# Nanobody substitutions against a Capnocytophaga plasmid stabilisation system protein

Target, a plasmid stabilisation system protein from Capnocytophaga: MIHRQAEIDLEEIVVYYNKIRENLGFEVYEEIYSYIQEIKSRPFSFRKEIEQVRVCFTKRFHFGIYFLIVEELSKIWIIGAINAKEDPNKLLRRLTIINIPQK

Starting binder, a nanobody (VHH): EVQLVESGGGVVQPGGSLRLSCAASGFAIRYYLMAWYRQAAGIERELIASISRFGSIEYVDSVKGRFTISRDNSENTMYLQMNSLRAEDTGLYYCARGSGISSPPDYWGQGTLVTVSS

The predicted pose of the binder on its target:
Amino acid sequence: MIHRQAEIDLEEIVVYYNKIRENLGFEVYEEIYSYIQEIKSRPFSFRKEIEQVRVCFTKRFHFGIYFLIVEELSKIWIIGAINAKEDPNKLLRRLTIINIPQK
Amino acid sequence: EVQLVESGGGVVQPGGSLRLSCAASGFAIRYYLMAWYRQAAGIERELIASISRFGSIEYVDSVKGRFTISRDNSENTMYLQMNSLRAEDTGLYYCARGSGISSPPDYWGQGTLVTVSS
Repeated sequence: MIHRQAEIDLEEIVVYYNKIRENLGFEVYEEIYSYIQEIKSRPFSFRKEIEQVRVCFTKRFHFGIYFLIVEELSKIWIIGAINAKEDPNKLLRRLTIINIPQK
Repeated sequence: EVQLVESGGGVVQPGGSLRLSCAASGFAIRYYLMAWYRQAAGIERELIASISRFGSIEYVDSVKGRFTISRDNSENTMYLQMNSLRAEDTGLYYCARGSGISSPPDYWGQGTLVTVSS
């Protein structure tokens, strides 16, 4: 489950690297997809960054993939893909606009 | 060369079901947003269902609960399962490739006709 704002984050990342070199956007996509599968398979192995929000950092392209565990639904909810070096307050702003699903 | 080929359209009675397929060639669908559009006579094409490269699915309200989009990346094929069909679902159904959720499609199939009539 991916929040609309996180989907925009992820799409913007792919578009950015495709402008540098077309195959680079596909490489970024593959890394992000791989880490999303890791999050889905073992969500509790990733540390909490703020409150209940957990983070998985990608190794090559250096994004933080931020997510919540929705235990009642046995699902994860991806809420952002953020390079904190560029804007360290972006996560906090994201949290002010997200309607966290209850149930 | 990029190609999208729809199939599975036909004539069906109200309440019936159809399954559309979109076979893609010349690219891997897993890297793109893939969508179904439909066009009724005298109306502009409307987006009815999409699946993003990350697996996020969206539907227009009029088909929610009745239509299911899916894809098989290993077969490079997208599907639309249409259940509980209504007369207003009649139209030409297009498979489309997009670059993202806010971008218009860059490639289209030829369309497959769905007719729901009693």

The target site was helical apart from the loop residue I2. It combined charged residues (R4, E7, E11, E30) with aliphatic (I8, L10, V14, V15, I32, I36) and aromatic ones (F26, Y29, Y33). Numbering is sequential along each chain and follows no antibody scheme.

All structures and binding outcomes described here were computed, not measured. Each variant was made from, and compared with, the best design so far, called the incumbent. The first incumbent was the starting binder, which had no reliable placement on the target.

## Y31H

Under the Y31H variant, interaction with the target was predicted to be disfavoured. A CDR1 tyrosine became a smaller, more polar histidine. Neither design docked reliably, so contacts could not explain the result, and the substitution was dropped.

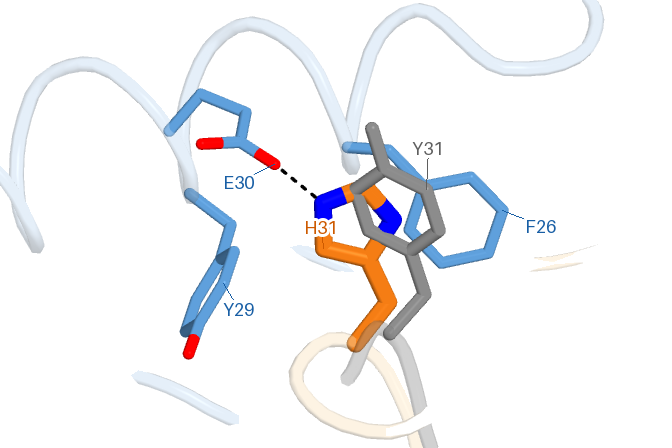
Binder Y31H, with the old side chain in gray, the new one in orange and target F26, Y29 and E30 in blue. Here and below, any dashes link polar atoms that lie close in one sampled model; the description keeps to bonds found in a majority of the models.

## F54K

For F54K, the predicted direction of binding was downward. A flexible cation replaced a hydrophobic ring in CDR2, possibly removing a surface suited to burial, although the binding geometry remained uncertain. F54 was retained.

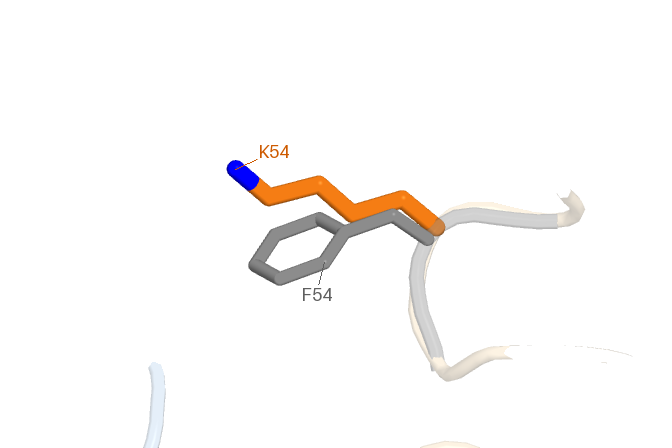
F54K, with the old binder laid onto the new pose and no target residue near enough to draw.

## Y32M and S52R

Adding Y32M and S52R to the binder was expected to weaken binding. CDR1 lost an aromatic ring while CDR2 gained a long, charged side chain. No dependable pose emerged, the two effects could not be separated, and both substitutions were discarded.

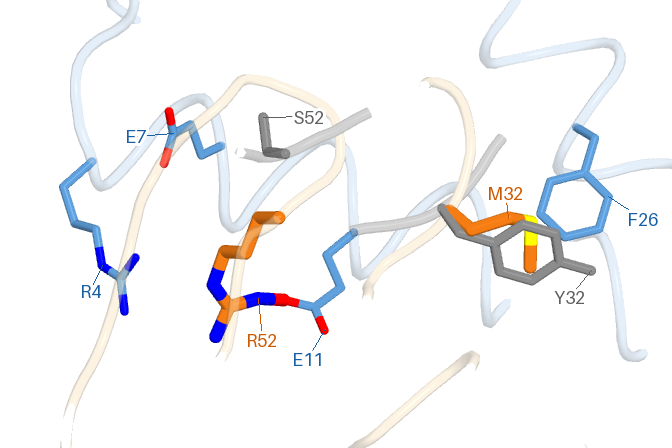
S52R and Y32M with target R4, E7, E11 and F26.

## S99Y

With S99Y, the modelled interaction was less favourable. A bulky ring replaced a small CDR3 serine, but the placement stayed too uncertain to suggest a cause. The incumbent stood.

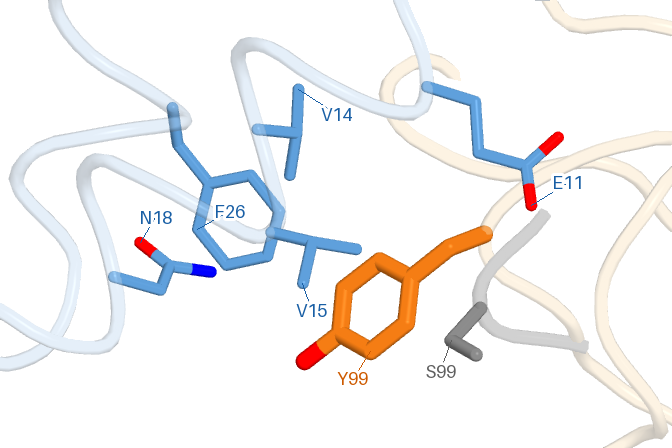
S99Y with target E11, V14, V15, N18 and F26.

## R53M and G100L

R53M and G100L together moved predicted binding downward. The pair removed a CDR2 charge and replaced a flexible CDR3 glycine with leucine. There were no trustworthy contacts to interpret, and neither substitution was kept.

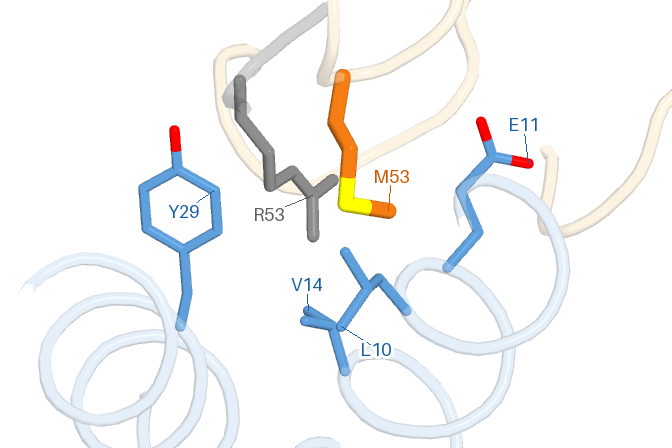
R53M with target L10, E11, V14 and Y29.

## R30V

Introducing R30V was expected to make binding weaker. Exchanging this CDR1 arginine for a short hydrophobic residue left the pose unresolved, and the starting binder remained the incumbent.

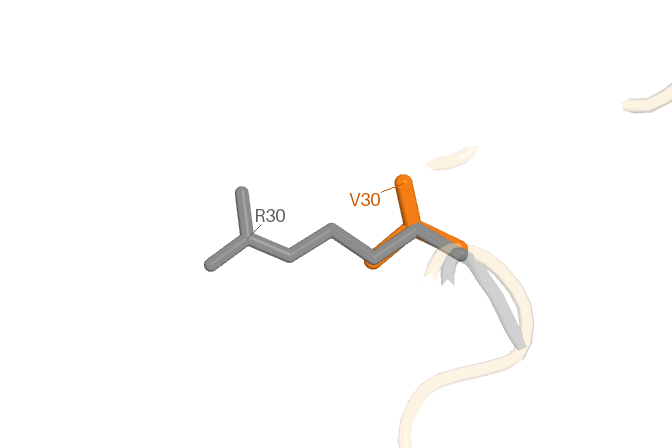
R30V, with the old binder laid onto the new pose and no target residue within drawing range.

## S103Y

Under the S103Y variant, interaction with the target was predicted to be strongly favoured. The binder now adopted a well-defined pose, with Y103 of CDR3 resting against target V15. Tyrosine offers a broad nonpolar face that serine lacks, which plausibly anchored the loop on the helix. This variant became the incumbent.

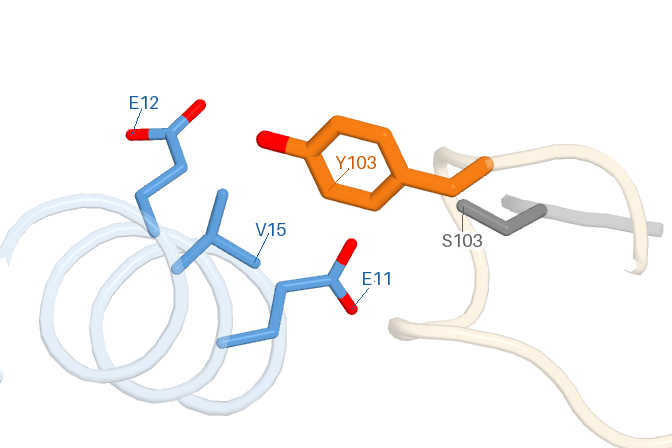
S103Y with target E11, E12 and V15.

## S56A and S102A

For S56A with S102A, the predicted direction was sharply downward. In the incumbent, S56 of CDR2 hydrogen-bonded to target E7, and S102 of CDR3 made a backbone hydrogen bond to target E11. The variant lost its defined pose and was rejected. Alanine has no hydroxyl to offer a carboxylate, a plausible cost at position 56, but neither substitution was tested alone.

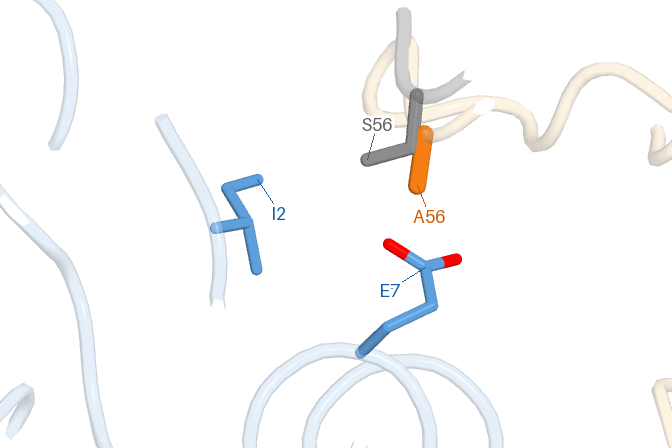
S56A with target I2 and E7.

## S52K

Adding S52K was expected to make binding much weaker. Binder S52 had hydrogen-bonded to target E7, and with lysine there the complex could no longer be modelled reliably. Although lysine complements glutamate in charge, it was probably too long for this close contact. Serine stayed.

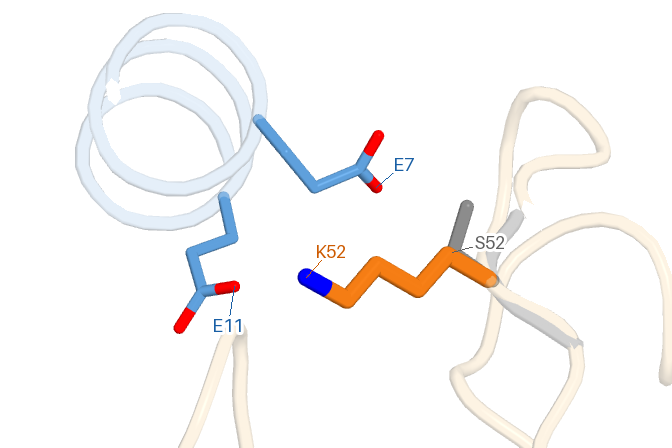
S52K laid onto the earlier design's pose, with target E7 and E11.

## S56A and I101H

With S56A and I101H, the computed interaction was strongly disfavoured. Binder S56 had bonded to target E7, while I101 of CDR3 had lain against target R4 and I8 and made a backbone hydrogen bond to E11. The variant had no settled placement and was dropped. A second large decline involving S56A cast suspicion on the missing hydroxyl, without clearing histidine.

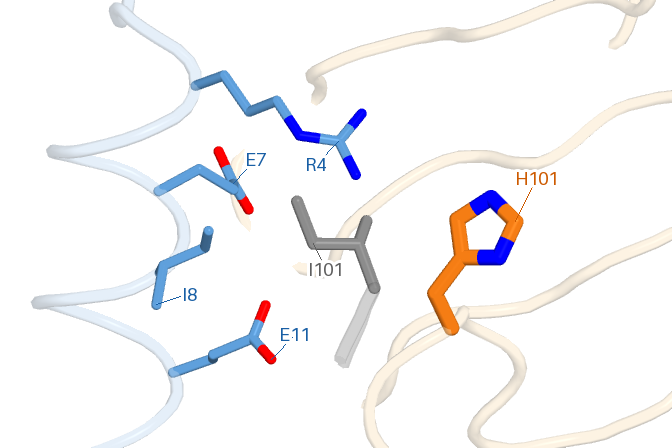
I101H laid onto the earlier design's pose, with target R4, E7, I8 and E11.

## I101Y

I101Y moved predicted binding upward. Tyrosine kept the contact with target R4 and the backbone hydrogen bond to E11, and leaned on E7 in place of I8. Its flat, polar-tipped ring may have suited these charged neighbours better than isoleucine did. In CDR2, R53 shifted its packing from target V14 to E11, and binder F54 gained contact with target E7. I101Y joined S103Y in the incumbent.

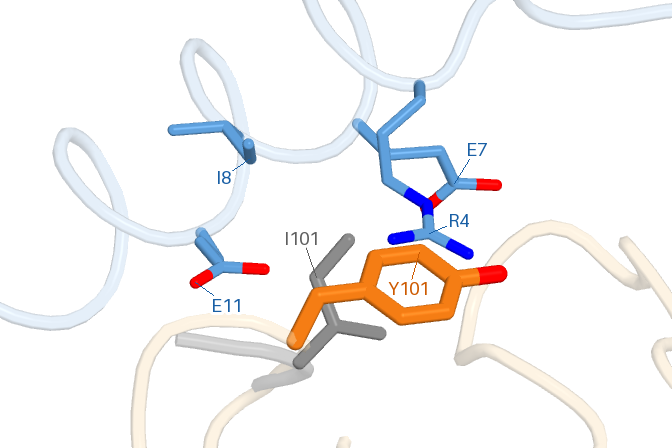
I101Y with target R4, E7, I8 and E11.

## S99L and G100R

Adding S99L and G100R was expected to weaken binding greatly. Binder S99 had only grazed target E11 and V15, and binder G100 had made marginal contact with E11, yet the pose became uncertain. Those light contacts hardly explained the loss. Glycine may have permitted a CDR3 shape that arginine could not adopt, although the substitutions were not separated here. The pair was rejected.

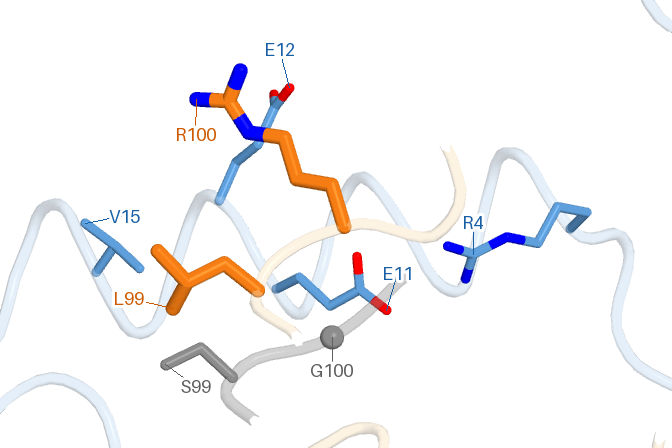
G100R and S99L with target R4, E11, E12 and V15.

## E58Y

Under the E58Y variant, interaction was predicted to be heavily disfavoured. E58 of CDR2 had formed a salt bridge with target R4, which neutral tyrosine could not reproduce. The variant no longer docked convincingly, suggesting that the charge pair helped orient the binder. E58 was kept.

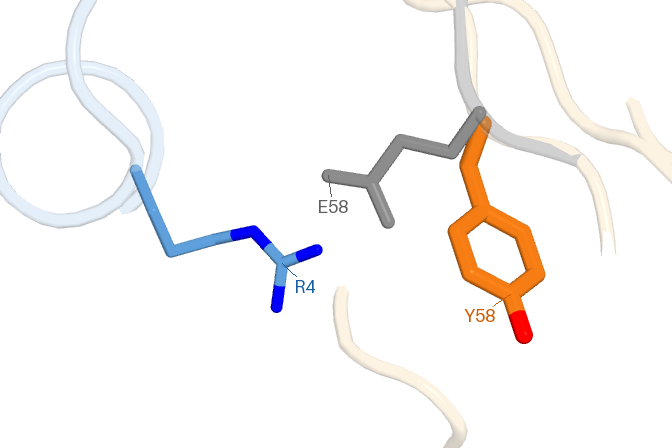
E58Y laid onto the earlier design's pose, with target R4.

## R53V

For R53V, predicted binding fell steeply. Binder R53 had packed against target E11 and Y29 and made a backbone hydrogen bond to Y29. Short, branched valine probably lacked the reach to span both residues, and it also removed a positive charge near E11. The placement became unreliable and the incumbent stood.

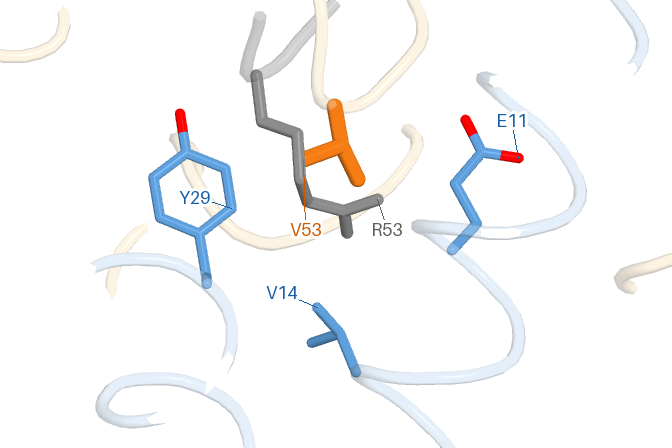
R53V with target E11, V14 and Y29.

## R53M and G100R

Introducing R53M and G100R was expected to make binding far weaker. No credible pose remained to show what became of R53's contacts with target E11 and Y29, or of binder G100's glancing contact with E11. Methionine preserves much of arginine's length but not its charge. Either that loss or the replacement of glycine could have been responsible, and neither substitution was carried forward.

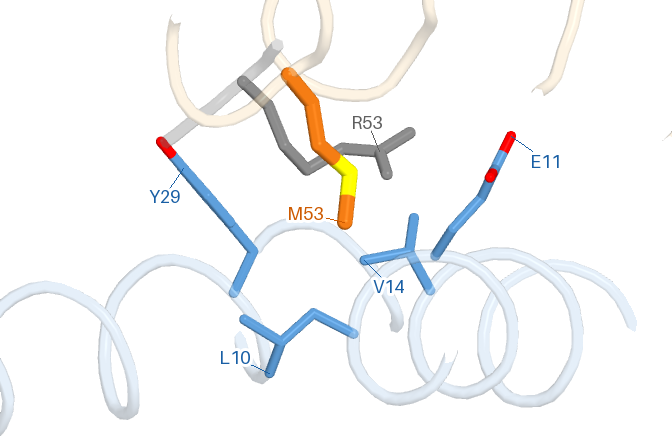
R53M with target L10, E11, V14 and Y29.

## S99K and Y103N

With S99K and Y103N, the modelled interaction was much less favourable. Binder Y103 had covered target E11 and V15, which binder S99 only brushed. The variant lacked a defined pose and was discarded. Losing the ring that had first established the pose was a likely cause, although lysine beside hydrophobic V15 may have contributed.

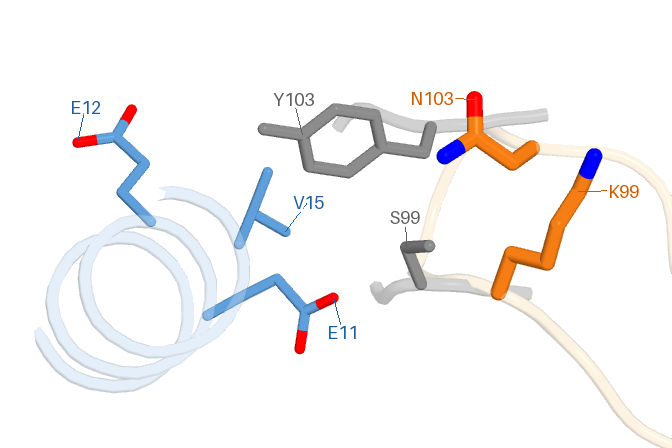
Y103N and S99K with target E11, E12 and V15.

## S52T and S99L

For S52T with S99L, the predicted direction of binding was upward. Binder T52 preserved the hydrogen bond to target E7 and also packed against it, consistent with keeping a hydroxyl while adding a methyl group. Binder L99 turned a marginal contact with target V15 into hydrophobic packing.

Elsewhere, binder R53 returned from target E11 to V14, and binder Y101 gained target I8. Target E7 gained packing from binder S56 and lost it from F54. Neither substitution could be credited alone, but the result pointed to G100R as the likelier liability in its earlier pairing with S99L. Both S52T and S99L were kept.

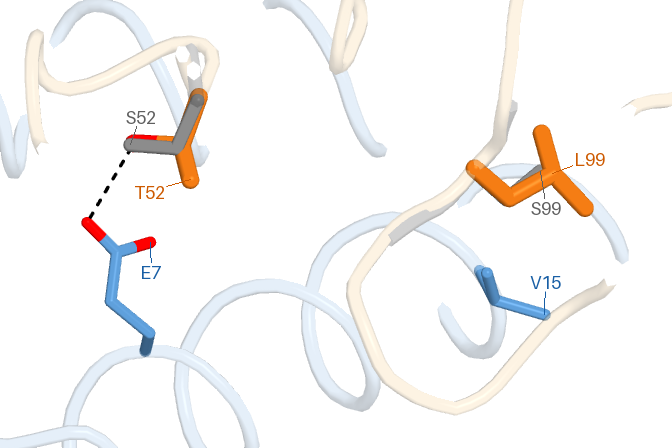
S52T and S99L with target E7 and V15.

## The resulting design

The best design overall carried S52T, S99L, I101Y and S103Y. It had a confidently modelled interface and far more favourable predicted binding than the starting binder.

Final sequence: EVQLVESGGGVVQPGGSLRLSCAASGFAIRYYLMAWYRQAAGIERELIASITRFGSIEYVDSVKGRFTISRDNSENTMYLQMNSLRAEDTGLYYCARGLGYSYPPDYWGQGTLVTVSS

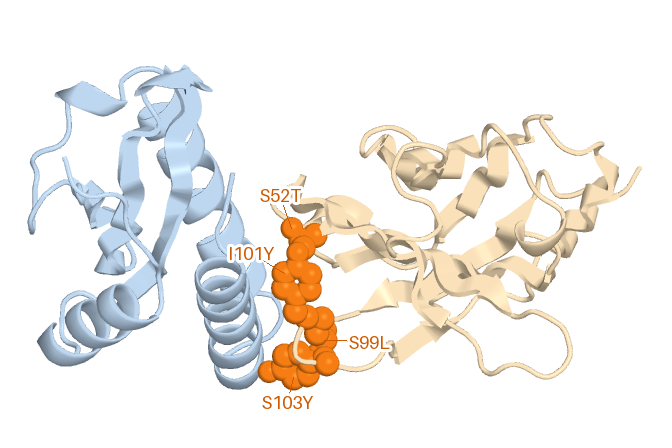
The whole final complex, with the target in pale blue, the binder in pale orange and the side chains that differ from the start as orange spheres.

## What the predictions favoured

Along the target stretch from R4 to V15, the predictions favoured compact polar contacts alongside larger packing residues. In CDR2, this meant small hydroxyl side chains at 52 and 56 facing target E7, and glutamate at 58 opposite target R4. In CDR3, it meant tyrosine at 101 against target R4, E7 and I8, hydrogen bonds from binder 101 and 102 to target E11, and leucine at 99 with tyrosine at 103 over target V15.

Towards target residues 26 to 36, the modelled interface relied largely on aromatic rings and long side chains. Binder F54 sat among target I2, L10, Y29, I32, Y33 and I36, while binder R53 spanned target V14 and Y29. In CDR1, Y31 and Y32 covered target F26, and target E30 received a hydrogen bond from binder Y31 and a salt bridge from binder R30.

The predictions argued against lysine at binder positions 52 or 54, valine at 30 or 53, histidine at 31, and tyrosine at 58 or, in the starting binder, at 99. More tentatively, since these positions changed only in pairs, they favoured leaving Y32, S56, G100 and S102 intact. Despite the site's glutamates, no variant that added lysine or arginine improved predicted binding.